Design review of a minibinder against UPF0102 protein CCE28_02710

The target is UPF0102 protein CCE28_02710 from Eubacteriales.

Target sequence: MNNVQIGKMGENIAVKYLKNKKYKILDTNYRCQCGEIDIIAMDNNRYVFVEVKTRKNKSYGTPAQAVNYKKLEKIYKVSKHYIQNKKIKTPPMRFDIIEVYYEKDIRVNHIKSIS

Starting binder: EESDEIRLSMSTEQVERFISRVARAFSAANPEAARFIQQIKDEFSSSRQTSVVDVLLRLYASASRRDRSPAEKRVFERLIDAIIDLLFEVNERQ

All structures and outcomes here are computational predictions, not laboratory measurements.

1. R7T changes the binder's first strand, where Arg7 forms a salt bridge with target Glu103 and lies against Asp105 and the like-charged Arg107. Predicted binding is essentially unchanged, so the starting design remains the current lead. Thr7 retains only the Asp105 contact, and losing an attraction may be offset by losing a repulsion.

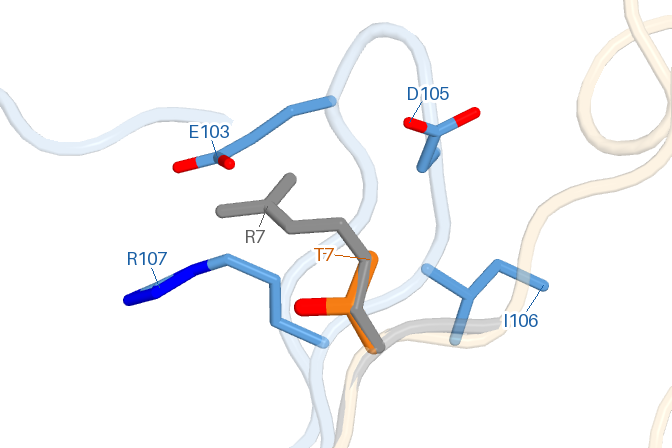
R7T beside target Glu103, Asp105 and Arg107, with the old side chain gray, the new one orange and target residues blue. Throughout, dashed lines are the polar contacts of just the one model drawn; some don't hold up in repeat predictions, and the text doesn't count them.

2. L8K replaces a strand leucine that touches target Ile106 and shares a backbone hydrogen bond with it. The modelled interaction holds level, and the variant is set aside. Lys8 loses the side-chain contact but keeps the backbone bond, which may be the more important link.

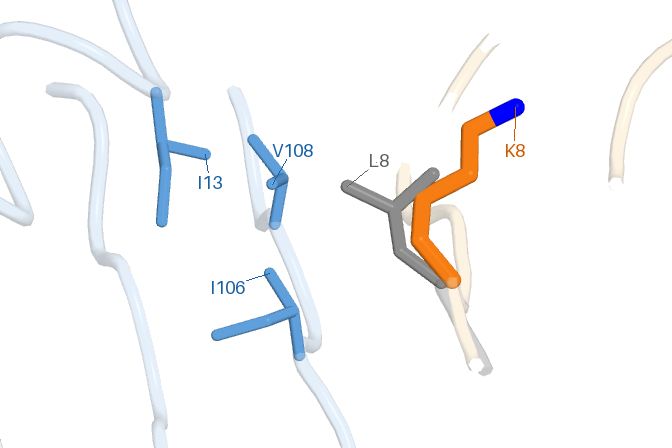
L8K near target Ile13, Ile106 and Val108.

3. F88W enlarges a ring in binder helix 4 that rests against target Ile13, Lys16 and Tyr17. The replacement is predicted to weaken binding and is dropped. Trp88 touches target Lys16, Tyr17 and Asn20 but leaves Ile13, suggesting that the larger ring fits this hydrophobic spot less well.

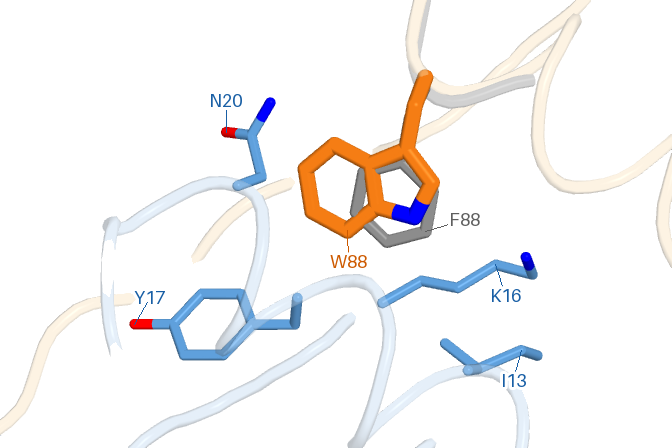
F88W with target Ile13, Lys16, Tyr17 and Asn20.

4. S3T adds a methyl group to a strand serine that contacts target Ile111. The modelled interaction gets stronger, and this variant becomes the current lead. Thr3 only grazes target Asn109, His110 and Ile111, so contacts do not explain the gain. Threonine's preference for extended backbones may steady the strand.

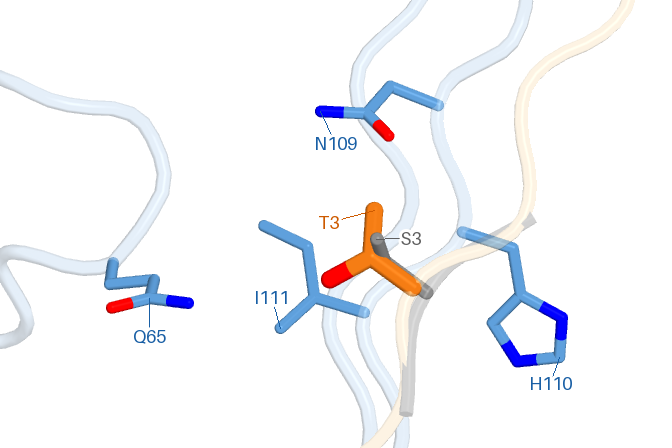
S3T beside target Asn109, His110 and Ile111.

5. L87R puts a charge in helix 4, where Leu87 lightly brushes target Ile106. The result is a large predicted loss, and leucine stays. The variant cannot be placed reliably on the target, so its contacts are unknown. One possibility is that arginine disrupts hydrophobic packing within the binder or at the interface.

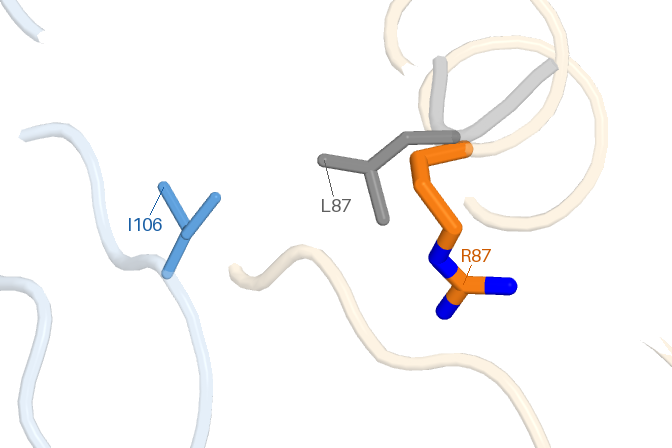
L87R near target Ile106.

6. Y60R replaces a helix 3 tyrosine that lies across target Gln5, Lys8 and Met9 and hydrogen-bonds to Asn12. Predicted binding hardly moves, and the current lead stands. Arg60 keeps only the Gln5 contact, and binder Leu57 leaves Met9. A new contact between binder Ser51 and target Lys104 may partly compensate.

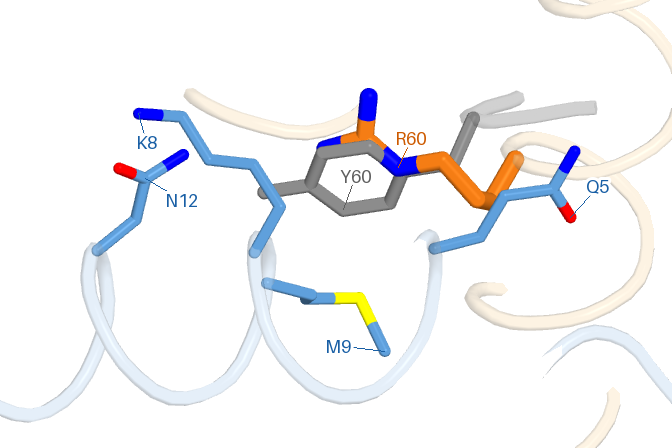
Y60R with target Gln5, Lys8, Met9 and Asn12.

7. L8M puts a flexible hydrophobic side chain in place of the leucine against target Ile106. There is no clear predicted change, and leucine is retained. Met8 preserves both the backbone bond and the side-chain contact, so it probably does much the same job.

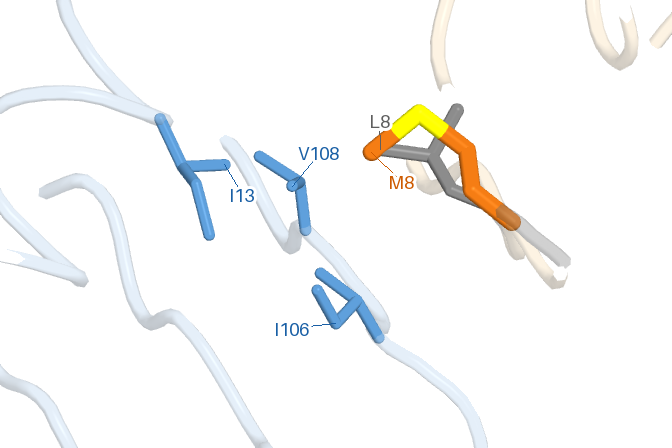
L8M near target Ile13, Ile106 and Val108.

8. V53I lengthens a helix 3 valine that touches target Tyr102 and Ile106. The variant is level with the current lead in predicted binding and is not kept. Ile53 meets the same residues, so the extra carbon appears to fit without adding much.

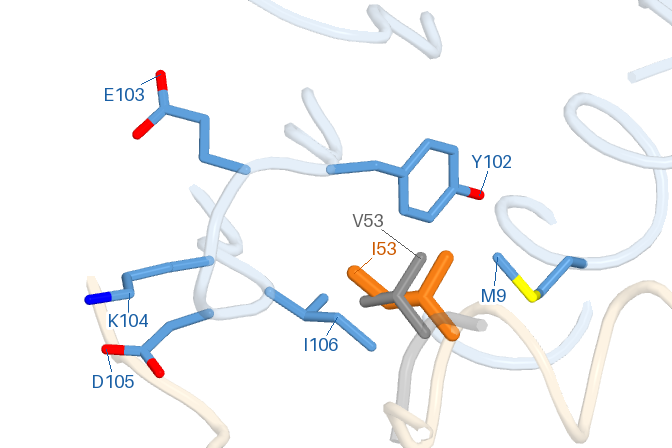
V53I with target Met9, Tyr102 and Ile106.

9. S64E introduces an acid in helix 3, where Ser64 makes only glancing contact with target Gln5. The modelled interaction stays about as strong, and serine remains. Glu64 forms a salt bridge with target Lys8, whose benefit may be cancelled by the cost of drawing both charges away from water.

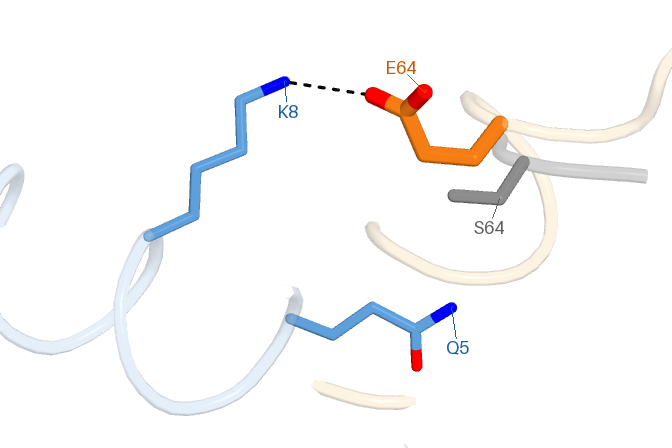
S64E beside target Gln5 and Lys8.

10. L8Y places an aromatic ring at the strand position where leucine meets target Ile106. The modelled interaction gets weaker, and the variant is discarded. Tyr8 keeps the backbone bond, but its side chain shifts to target Val108, which binder Ile6 no longer touches. Binder Tyr60 also loses its hydrogen bond to target Asn12. The ring may be displacing its neighbours.

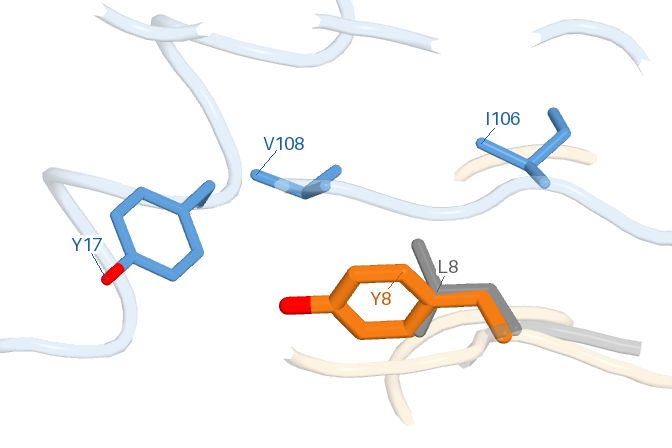
L8Y with target Tyr17, Ile106 and Val108.

11. T3Y replaces the threonine that skims target Asn109, His110 and Ile111. The prediction is neutral, so Thr3 carries forward. Tyr3 hydrogen-bonds to Asn109 and lies against both it and Ile111, apparently to little effect. Tyrosine also suits strands, which fits the idea that backbone preference matters here.

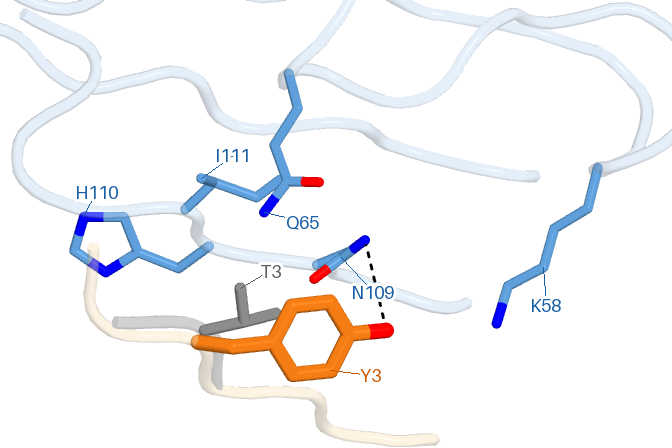
T3Y beside target Asn109, His110 and Ile111.

12. V52I enlarges a helix 3 valine in marginal contact with target Ile106. Predicted binding is much the same, and the replacement is not adopted. Ile52 has no consistent target contact, suggesting a peripheral position.

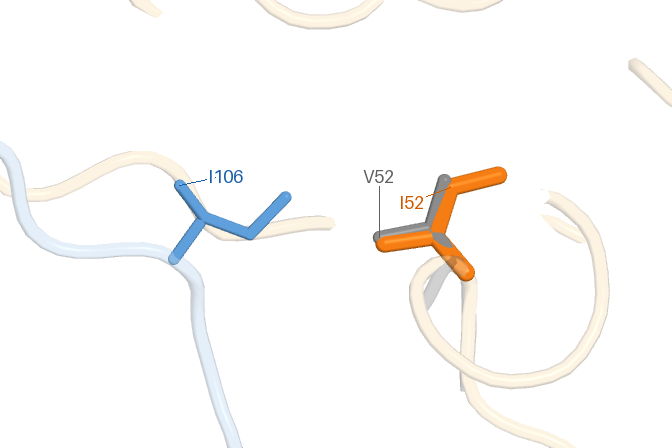
V52I near target Ile106.

13. L8F exchanges the leucine next to target Ile106 for a ring without a hydroxyl. This brings a predicted loss, and Leu8 stays. Phe8 keeps its links to Ile106 and reaches target Val108, while binder Ile6 loses its side-chain contact there. Tyrosine does the same, whereas lysine and methionine do not, so rigid bulk is the likely problem.

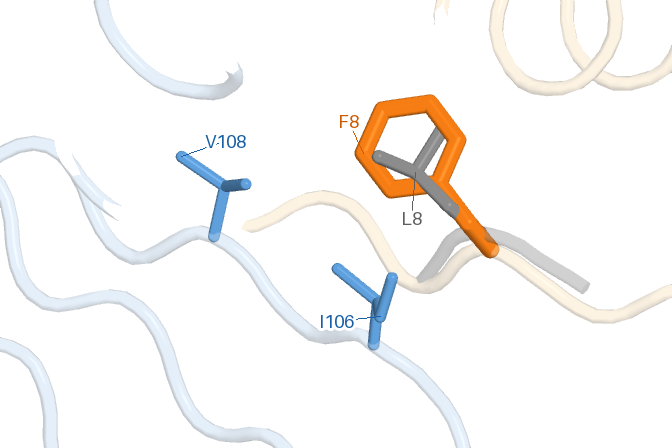
L8F with target Ile106 and Val108.

14. F88H puts a smaller, polar ring in place of the phenylalanine that, in the current lead, covers target Ile13, Lys16, Tyr17 and Asn20. Binding is predicted to weaken, and the variant is dropped. His88 still touches Lys16 and Tyr17 but trades nonpolar contact with Ile13 for a hydrogen bond to its backbone. As with tryptophan, lost packing against Ile13 is a plausible cause.

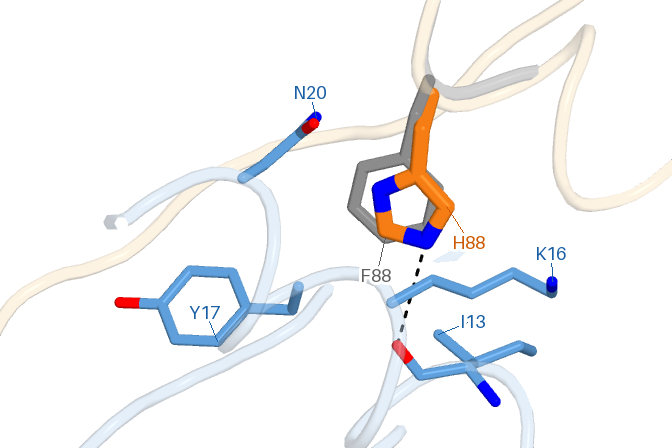
F88H with target Ile13, Lys16, Tyr17 and Asn20.

15. D85A removes a helix 4 acid that touches target Lys16 and forms a salt bridge with it. Neither a gain nor a loss is predicted, and Asp85 is kept. Ala85 scarcely reaches Lys16, while binder Glu92 gains a hydrogen bond to target Asn20. The bridge seems to be either minor or easily compensated.

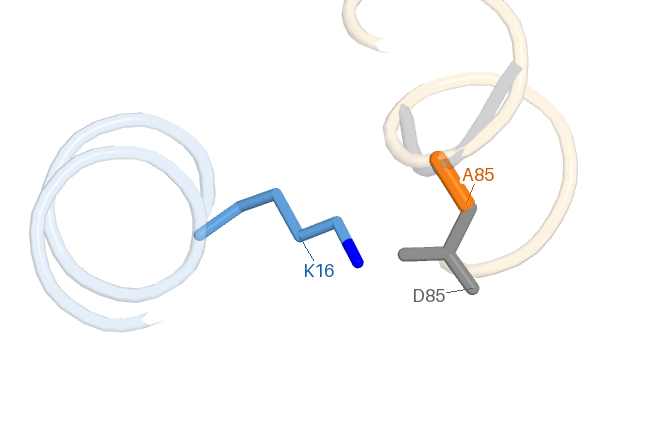
D85A beside target Lys16.

16. I84L moves the branch point of a helix 4 side chain that sits against target Ile13 and Lys16. The replacement is predicted to strengthen binding and joins S3T in the current lead. Leu84 keeps both contacts and adds target Asn12. Binder Asp81 now forms a salt bridge with Lys16, while binder Asp85 packs less closely there. Binder Ser64 and Leu87 settle against target Gln5 and Ile106, respectively. Leucine suits helices better than isoleucine and may let this face seat more snugly.

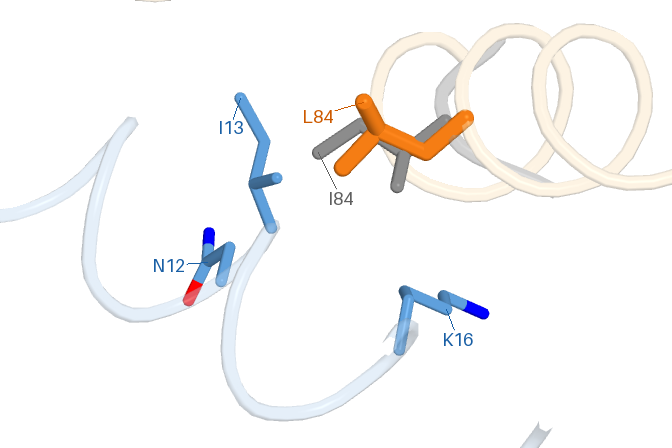
I84L with target Asn12, Ile13 and Lys16.

17. L57I alters a helix 3 leucine in contact with target Met1 and Met9. The modelled interaction is about equal to that of the current lead, which is retained. Ile57 keeps Met1 and exchanges Met9 for target Tyr102, probably an even hydrophobic trade.

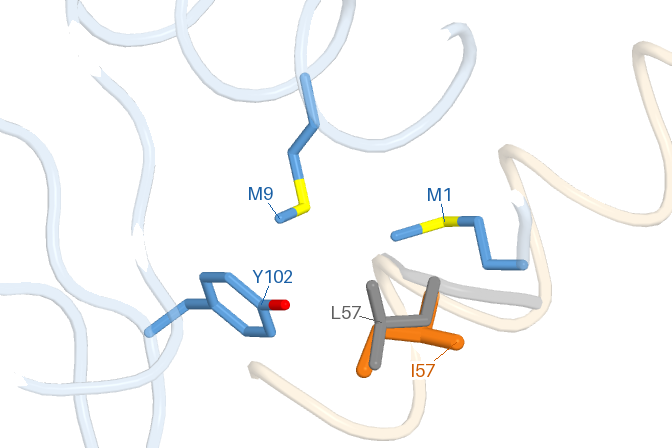
L57I near target Met1, Met9 and Tyr102.

18. S9T changes a loop serine lying against target Asp105. Predicted binding stays level, and serine remains. Thr9 keeps that contact. Binder Asp4 swaps its bonds to target Tyr17 and Lys21 for a salt bridge with Lys112, and binder Glu5 leaves target Asn109. These polar contacts appear to rearrange at little cost.

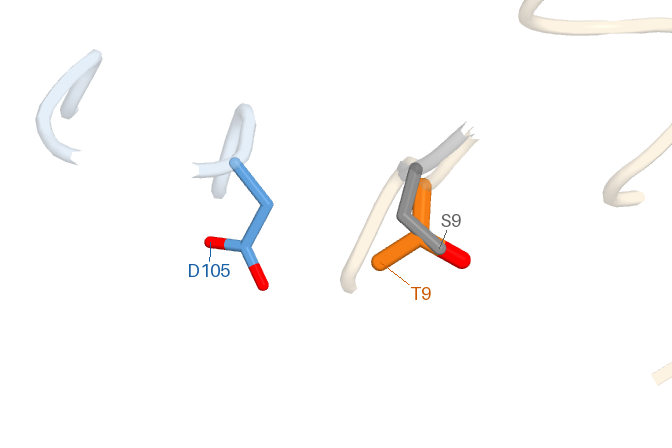
S9T beside target Asp105.

19. V53I is now made with Leu84 present, and the valine touches target Tyr102, Asp105 and Ile106. No appreciable change is predicted, so valine stays. Ile53 keeps Tyr102 and Ile106 but not Asp105, and binder Leu87 loses contact with Ile106. The added bulk again seems to offer no net benefit.

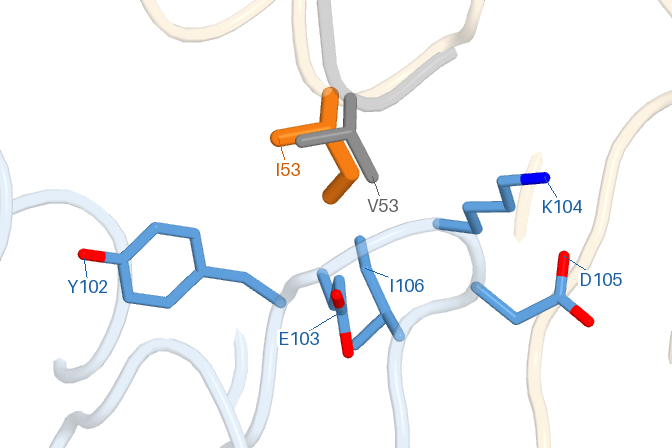
V53I with target Tyr102, Asp105 and Ile106.

The best design overall is S3T+I84L, which has a confidently modelled interface and is predicted to bind more strongly than the starting binder.

Final binder: EETDEIRLSMSTEQVERFISRVARAFSAANPEAARFIQQIKDEFSSSRQTSVVDVLLRLYASASRRDRSPAEKRVFERLIDAILDLLFEVNERQ

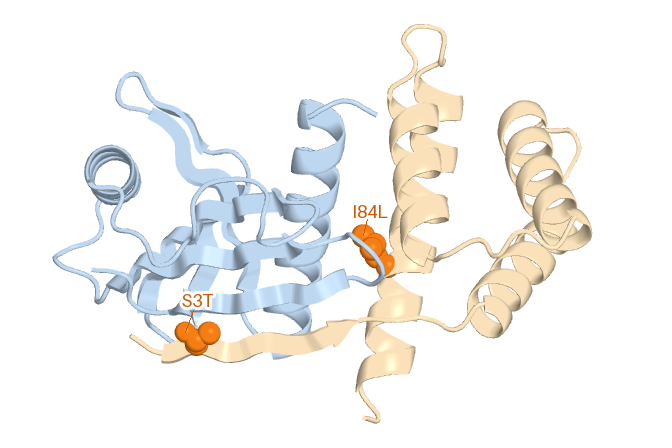
The whole final complex, with the target pale blue, the binder pale orange and the S3T+I84L side chains as orange spheres.

The predictions favor a binder that pairs a strand with the target's strand and lays helices against the target's helical face. Binder Glu2, Asp4, Ile6 and Leu8 make backbone hydrogen bonds to target Lys112, His110, Val108 and Ile106, respectively. On this binder strand, position 3 favors threonine over serine, with tyrosine comparable to threonine. Position 8 accepts leucine, methionine or lysine, which leave binder Ile6 against target Val108.

On binder helix 4, the predictions favor leucine at 84 and phenylalanine at 88, both against target Ile13 and Lys16, and leucine at 87 beside target Ile106. In helix 3, binder Val53, Leu57 and Tyr60 cover the target surface around Met1, Met9 and Tyr102 and tolerate the replacements tried. Adding a salt bridge at binder position 64 or removing one at 85 makes little predicted difference. The replacements to avoid are phenylalanine or tyrosine at 8, tryptophan or histidine at 88 and, above all, arginine at 87.